# Fitting a minibinder to the helices and loops of PadR

How do you cover an oily protein surface that is interrupted by bare backbone and edged with charges? Nonpolar side chains need partners of matching shape, while polar groups need replacements for the water they lose. That is the problem posed by this site on a Chloroflexota protein containing a PadR transcription regulator N-terminal domain, called PadR here.

The target sequence is: MAWLAAGGPSYMNPFVGLVLSKGGGLLPLYVLHLLWRKPRFGNDIMRELEQRSNGTWASNPGAIYPLLRLLERNGLLRGEWEDADRRTRRIYHLTEQGRQEYLQLKEMMKPGLEEALGVLRELYDELYEKA

The starting binder, 66 residues long, is: MTEMEKMAQKVLEELTEENKDQLLKEADELYERLDKEIKDPKEKHRVNLQYRGLAFVITTKPILEQ

A model of the two together, with the target as the first chain:
Amino acid sequence: MAWLAAGGPSYMNPFVGLVLSKGGGLLPLYVLHLLWRKPRFGNDIMRELEQRSNGTWASNPGAIYPLLRLLERNGLLRGEWEDADRRTRRIYHLTEQGRQEYLQLKEMMKPGLEEALGVLRELYDELYEKA
Amino acid sequence: MTEMEKMAQKVLEELTEENKDQLLKEADELYERLDKEIKDPKEKHRVNLQYRGLAFVITTKPILEQ
């Protein structure tokens, strides 16, 4: 998003800019959110990401599955094969450590997101004033 | 800007797969110093959250960039 890159500290809190940037905190946070709600297969995670974004977060197996493996290696997820013999689908569970990381990321992001939403709402109302 | 905000800006501008370990080390050292200096529990908590979020992004962002 160009305004995040151009904005930097002069326009908003750098933590908001960082988490809204490409590959920043929002995408991994949403992955953790999906698993907070229930265990999911990797392809379910990819489908939800695509639906949420209307294609803007293009689900890319080349990036998402490495992310899932990274999160699992670091203890935030636990995966297991649906069928150990065929190994066709891997279901992921959020661990207790992953739950705590999710809650911490949410808490960190909330004030900055609230600020950004407020600015956007005010701009929208000004530009598209209601009769 | 605070020192944690300056570190976040540096990460936003400079993070690559090649320098992520160095940036993580810089964030670790910054956090350790601030945690020793800050006495207010609310500020310690805020800085801890900022540090954990920053470390998480340093680790995950390079994999997600295409």

All structures and binding effects here are computed predictions, not experimental measurements.

The binder's first helix lies against target P14, F15 and L18. Its third helix runs from target Q104 and E107 toward target L27, L67 and the glycine-rich loop at K22 to G25. Every mutation is made in the binder, on the running best.

## Around target F15 and L18

With V57A in place, predicted binding is far weaker than for the starting design. The valine, on the third helix, only grazes target L18 and G25, yet trimming it leaves no reliable binding pose. Such light contacts do not explain so large a loss.

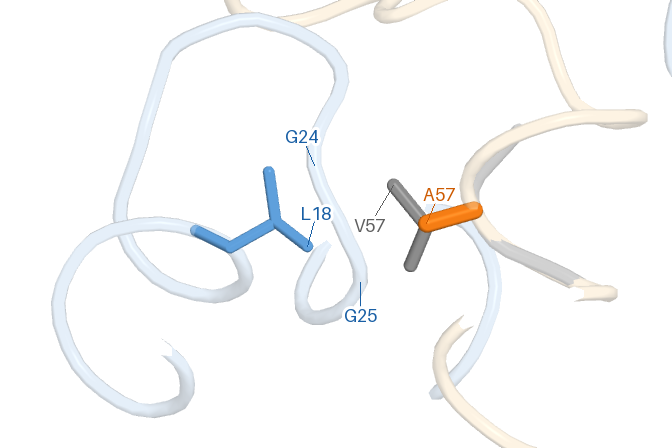
V57A is overlaid on the earlier pose near target L18, G24 and G25, with the old side chain gray, the new one orange and target residues blue. Dashes in these pictures mark polar contacts in a single prediction; the discussion ignores those that don't recur across predictions.

In the E5W mutant, the modelled association is weaker than in the running best. Binder E5 hydrogen-bonds to target N13 and rests against P14 and F15. Tryptophan gives no dependable pose, perhaps because its bulky ring cannot replace the carboxylate as a hydrogen-bond acceptor.

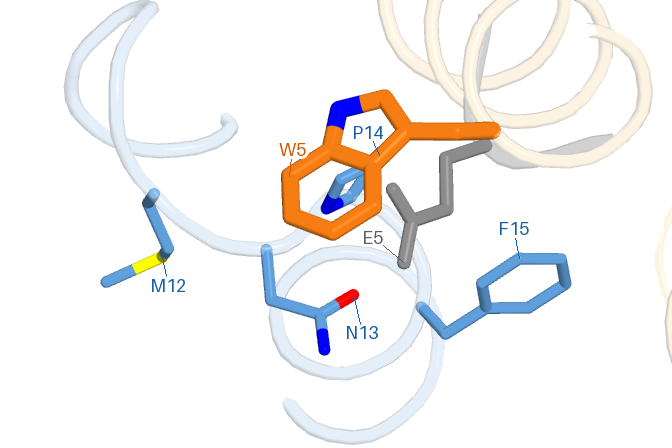
E5W is shown with target N13, P14 and F15.

As a result of A8R+L12S+L64A, much predicted affinity is lost. Binder A8 and L12 cover the patch around target P14 and L18, while binder L64 nestles among target L27, P28 and L67. Adding a charge and shrinking both leucines probably spoils this nonpolar fit, and the placement becomes uncertain.

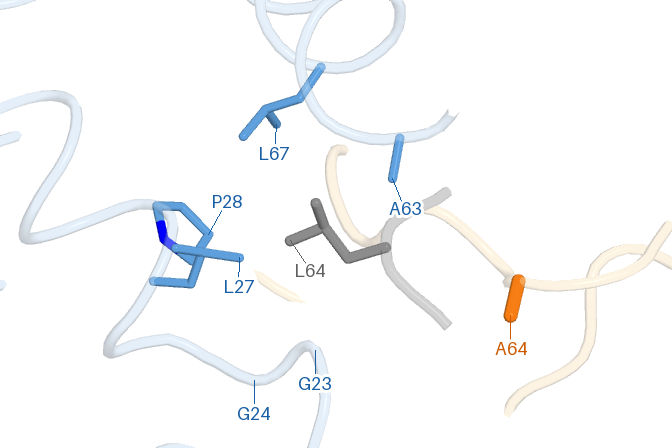
L64A is overlaid on the earlier pose near target G23, L27, P28 and L67.

With E5R+L12H+F56W in place, computed binding is far weaker, with no clear pose. The mutations reverse the charge beside target N13, bring a polar ring to target L18, and enlarge the ring lying against target P28, L71 and L105. Any of these could be responsible.

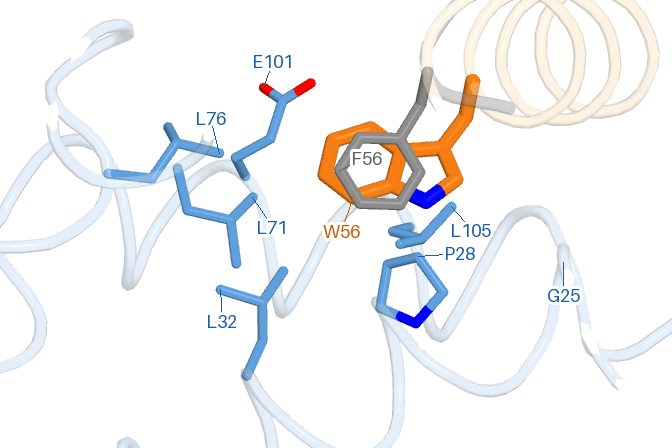
F56W is shown among target P28, L32, L71 and L105.

In the L54Y mutant, binding is expected to be weaker. The third-helix leucine only brushes target F15 and L18. Tyrosine may be too large or too polar here, but without a trustworthy pose that remains a guess.

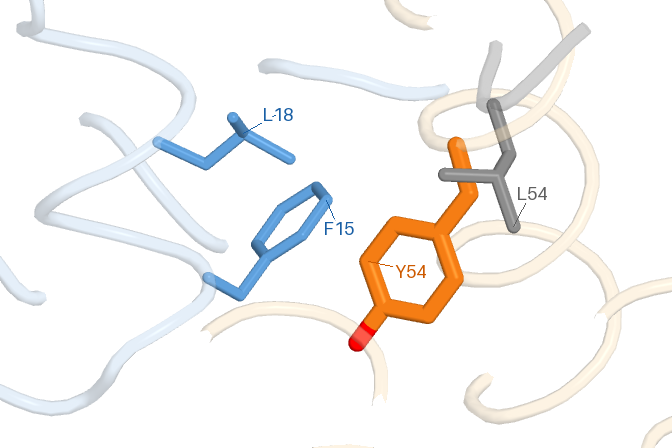
L54Y is shown beside target F15 and L18.

## Along the binder's third helix

As a result of G53F+V57A+T59Q, a great deal of predicted affinity is gained, and this becomes the running best. Binder G53 scarcely reaches target L105 and M108, whereas phenylalanine fits among target F15, L18, V19, L105, M108 and M109. Binder A57 meets target G24, and binder Q59 keeps the contact with target L70 while adding a hydrogen bond to N74.

Filling a hydrophobic hollow is the likeliest explanation, although G53F is never tested alone. V57A, harmful by itself, comes along too; one helical turn from the new ring, a smaller side chain may be easier to accommodate.

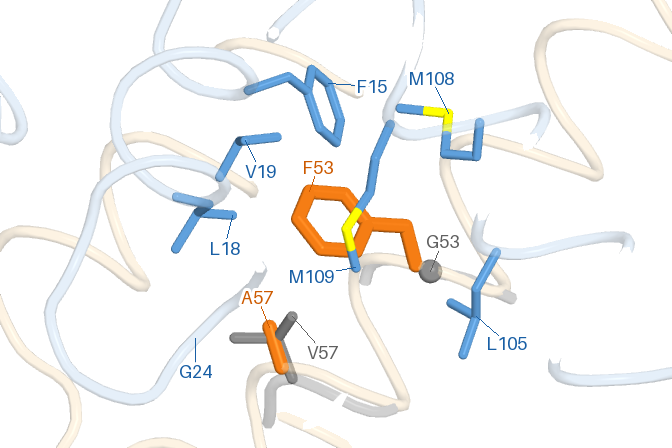
G53F+V57A is shown with target F15, L18, V19, G24, L105, M108 and M109.

With E65Y in place, modelled binding is far weaker than for the new running best. Binder E65, just past the third helix, hydrogen-bonds to the backbone of target K22 and G23. Tyrosine merely leans on K22, and the bond from binder Q59 to target N74 also disappears. A carboxylate seems better suited to this exposed backbone.

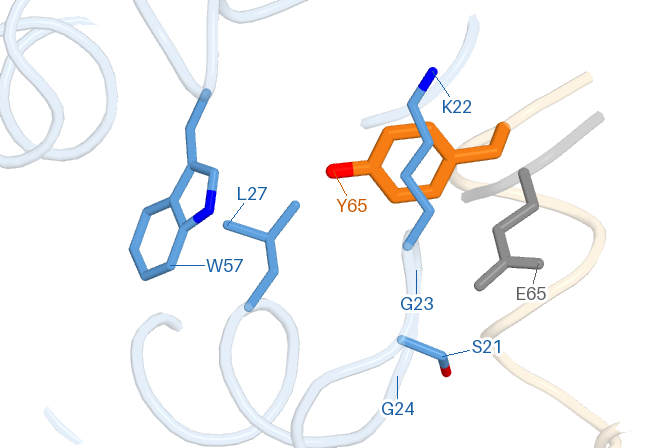
E65Y is shown beside target K22, G23 and G24.

## The edges of the site

In the H45R mutant, the predicted association is about as strong as in the running best, so histidine stays. A hydrogen bond to target E107 becomes a salt bridge. The attraction may be offset by the cost of desolvating the charges and restraining a flexible arginine.

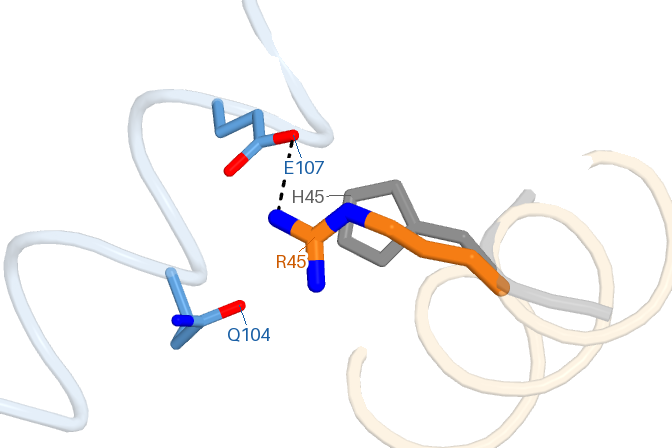
H45R is shown with target Q104 and E107.

As a result of N48F, computed affinity is gained, and the mutation is carried forward. The third-helix asparagine has no lasting target contact, but phenylalanine lies against target Q104. Even a polar side chain offers a ring some surface to cover, which apparently outweighs losing the hydrogen bond from binder R52 to that same glutamine.

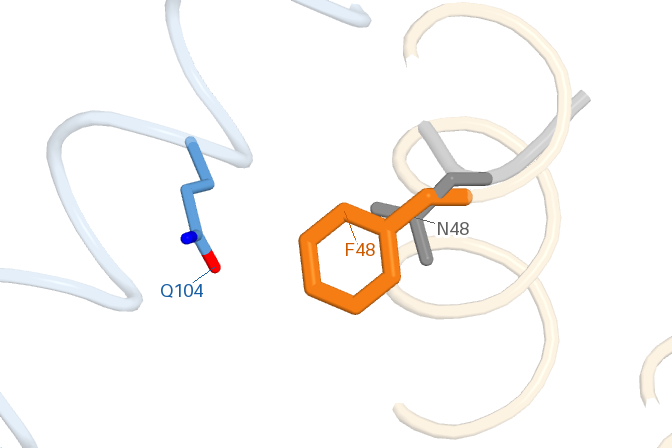
N48F is shown beside target Q104.

With Q9R in place, predicted binding is about the same, and glutamine stays. Both side chains touch target P14 from the first helix, probably through their methylene groups, and the new charge finds no partner.

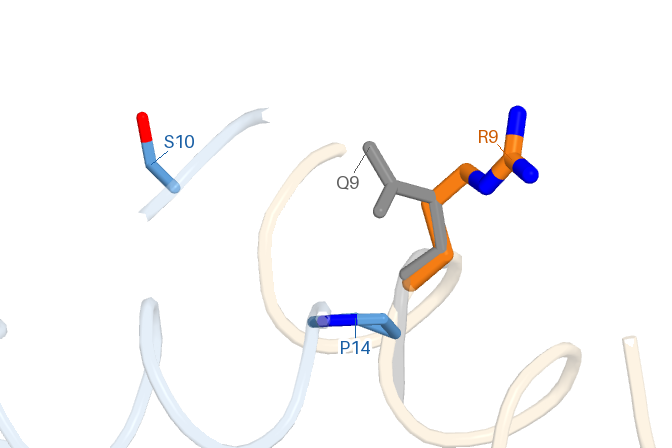
Q9R is shown with target S10 and P14.

In the H45R mutant, now made alongside binder F48, modelled binding is weaker than in the running best. Arginine again trades the hydrogen bond to target E107 for a salt bridge, so the contacts do not explain the different outcome. The nearby ring may leave arginine less freedom.

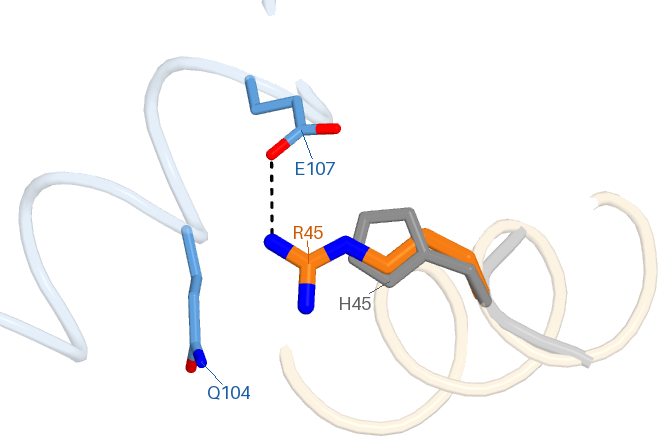
H45R is shown near target Q104 and E107.

## The target L67 patch and the binder's second helix

As a result of F56V+T60I+L64M, predicted affinity falls sharply. Valine gives up the ring's contacts with target L32 and L105. Isoleucine lacks threonine's hydroxyl and loses the hydrogen bond to the target G23 backbone, while methionine misses target P28 and L67, which leucine reaches. All the replacements are hydrophobic, suggesting that oiliness cannot substitute for shape and polar pairing.

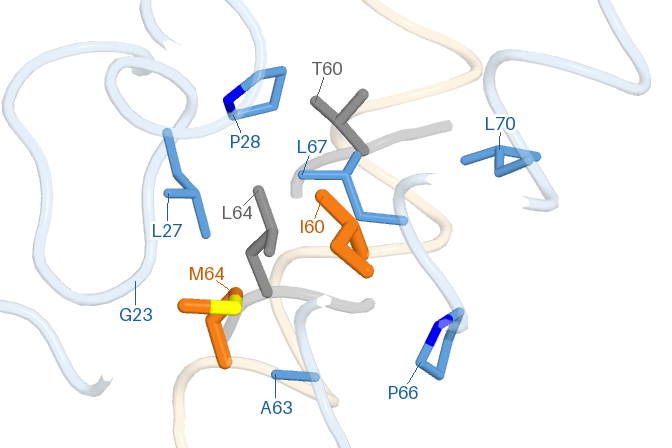
T60I+L64M is shown with target G23, L27, P28 and L67.

With E29K in place, computed binding is about the same, and the mutation is not kept. Neither side chain at this second-helix position makes steady contact with the target, which probably explains why reversing the charge matters so little.

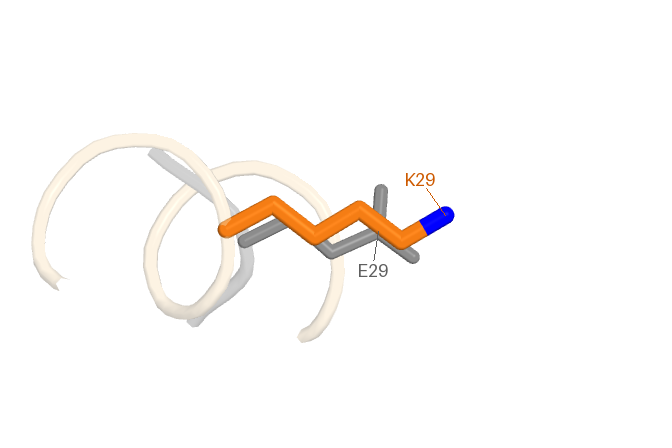
E29K is shown with no target residue close enough to draw.

## Across the binder's first and third helices

In the L12M+Q59W+K61S mutant, the predicted association is far weaker, and no convincing pose emerges. Binder L12 covers target G17 and L18, binder Q59 bonds to target N74, and binder K61 lies along target L18, G23 and G24. Lysine's hydrogen bond to G23 uses its backbone, which serine also has, so any harm at that position more plausibly comes from shortening the side chain.

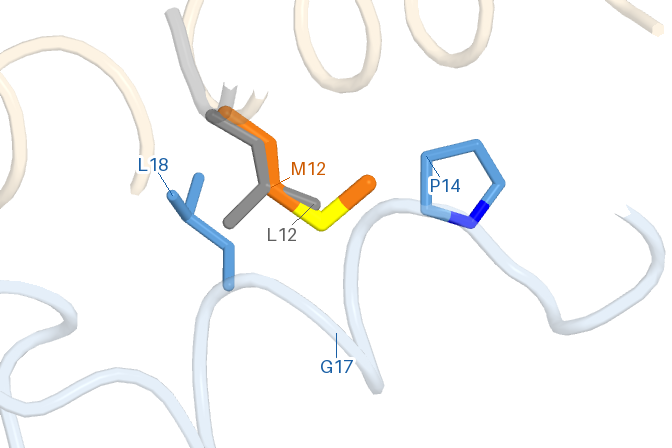
L12M is shown with target P14, G17 and L18.

As a result of F48L+L49F+L54F, much of the modelled affinity is lost. The ring against target Q104 goes, and new rings replace the leucines touching target M108 and F15. Crowding near binder F53 is plausible, though the pose is too uncertain to tell.

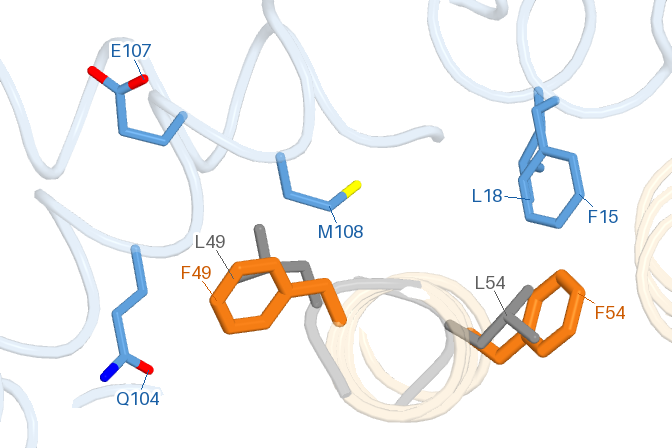
L49F+L54F is shown with target F15, L18, Q104, E107 and M108.

With Q9I+F56M+K61S in place, binding is expected to be far weaker, and the binder has no well-defined placement. Besides altering the contact with target P14, this mutant removes the ring against target P28, L32 and L105 and the long side chain along the glycine-rich loop. Lost packing is a reasonable inference, but the blame cannot be divided.

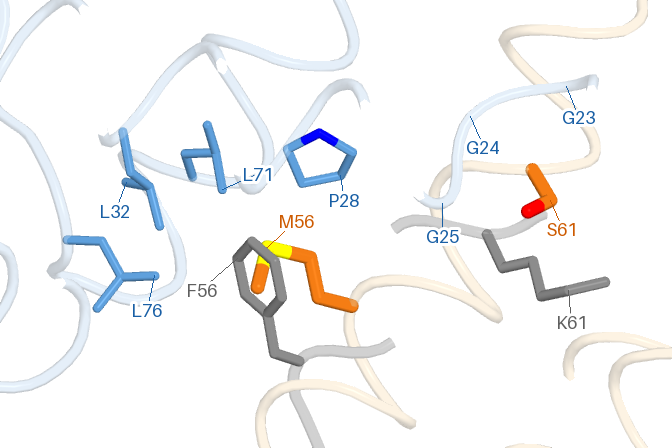
F56M+K61S is shown with target G23, G24, P28 and L32.

In the F53M+T60Y+L64T mutant, the computed association is far weaker, again without a reliable pose. A flexible chain replaces the ring between target F15 and M108, a bulky ring replaces the threonine bonded to target G23, and a small polar residue replaces the leucine against target L27 and L67. Each could disturb a close fit.

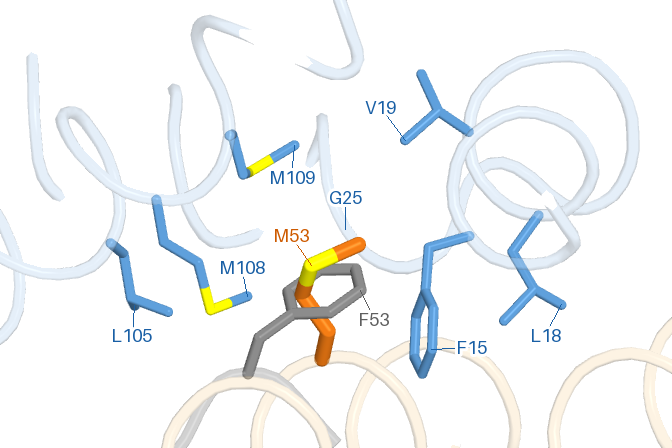
F53M is shown among target F15, L18, V19, L105, M108 and M109.

As a result of A8L+F48Y+Q50L, a great deal of predicted affinity is lost. Binder L8 gains contact with target L18, and binder L50 with target M108, but the tyrosine loses hold of target Q104. Binder M4 and E5 also part from target F15, and binder H45 loses its bond to target E107. The new side chains may make local contacts at the expense of the wider fit.

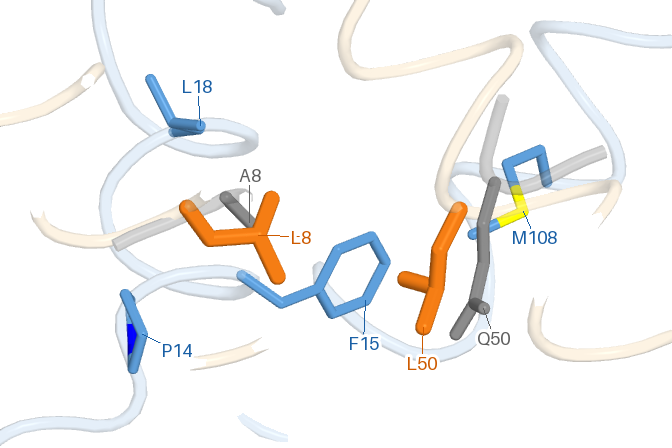
A8L+Q50L is shown with target P14, F15, L18 and M108.

## The whole interface

The best design overall carries N48F+G53F+V57A+T59Q and is predicted to bind far better than the start.

Its sequence is: MTEMEKMAQKVLEELTEENKDQLLKEADELYERLDKEIKDPKEKHRVFLQYRFLAFAIQTKPILEQ

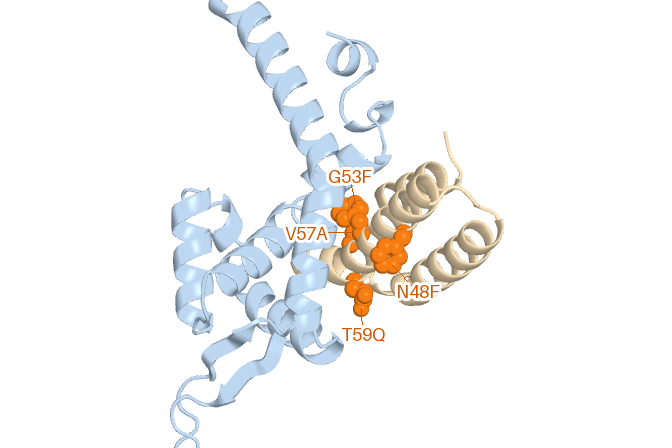
The final complex has the target in pale blue, the binder in pale orange and the side chains that differ from the start as orange spheres.

The predictions favor a third helix with phenylalanine at binder position 53, in the hollow lined by target F15, L18, L105 and M108, accompanied by binder A57 and Q59. Those three are supported as a set, while phenylalanine at binder position 48, against target Q104, helps as a single mutation. Binder A8, L12, L49, F56, K61 and L64 supply further packing, although they are only tested in combinations.

For polar contacts, the predictions favor glutamate at binder positions 5 and 65, facing target N13 and the backbone of the glycine-rich loop. Binder T60 also bonds to that loop, and binder H45 serves target E107 at least as well as arginine. They argue against swapping those glutamates for aromatics, putting a ring at binder position 54, or shrinking binder V57 on its own. Added bulk appears to pay where the target has uncovered surface, and to cost where it displaces a contact that already fits.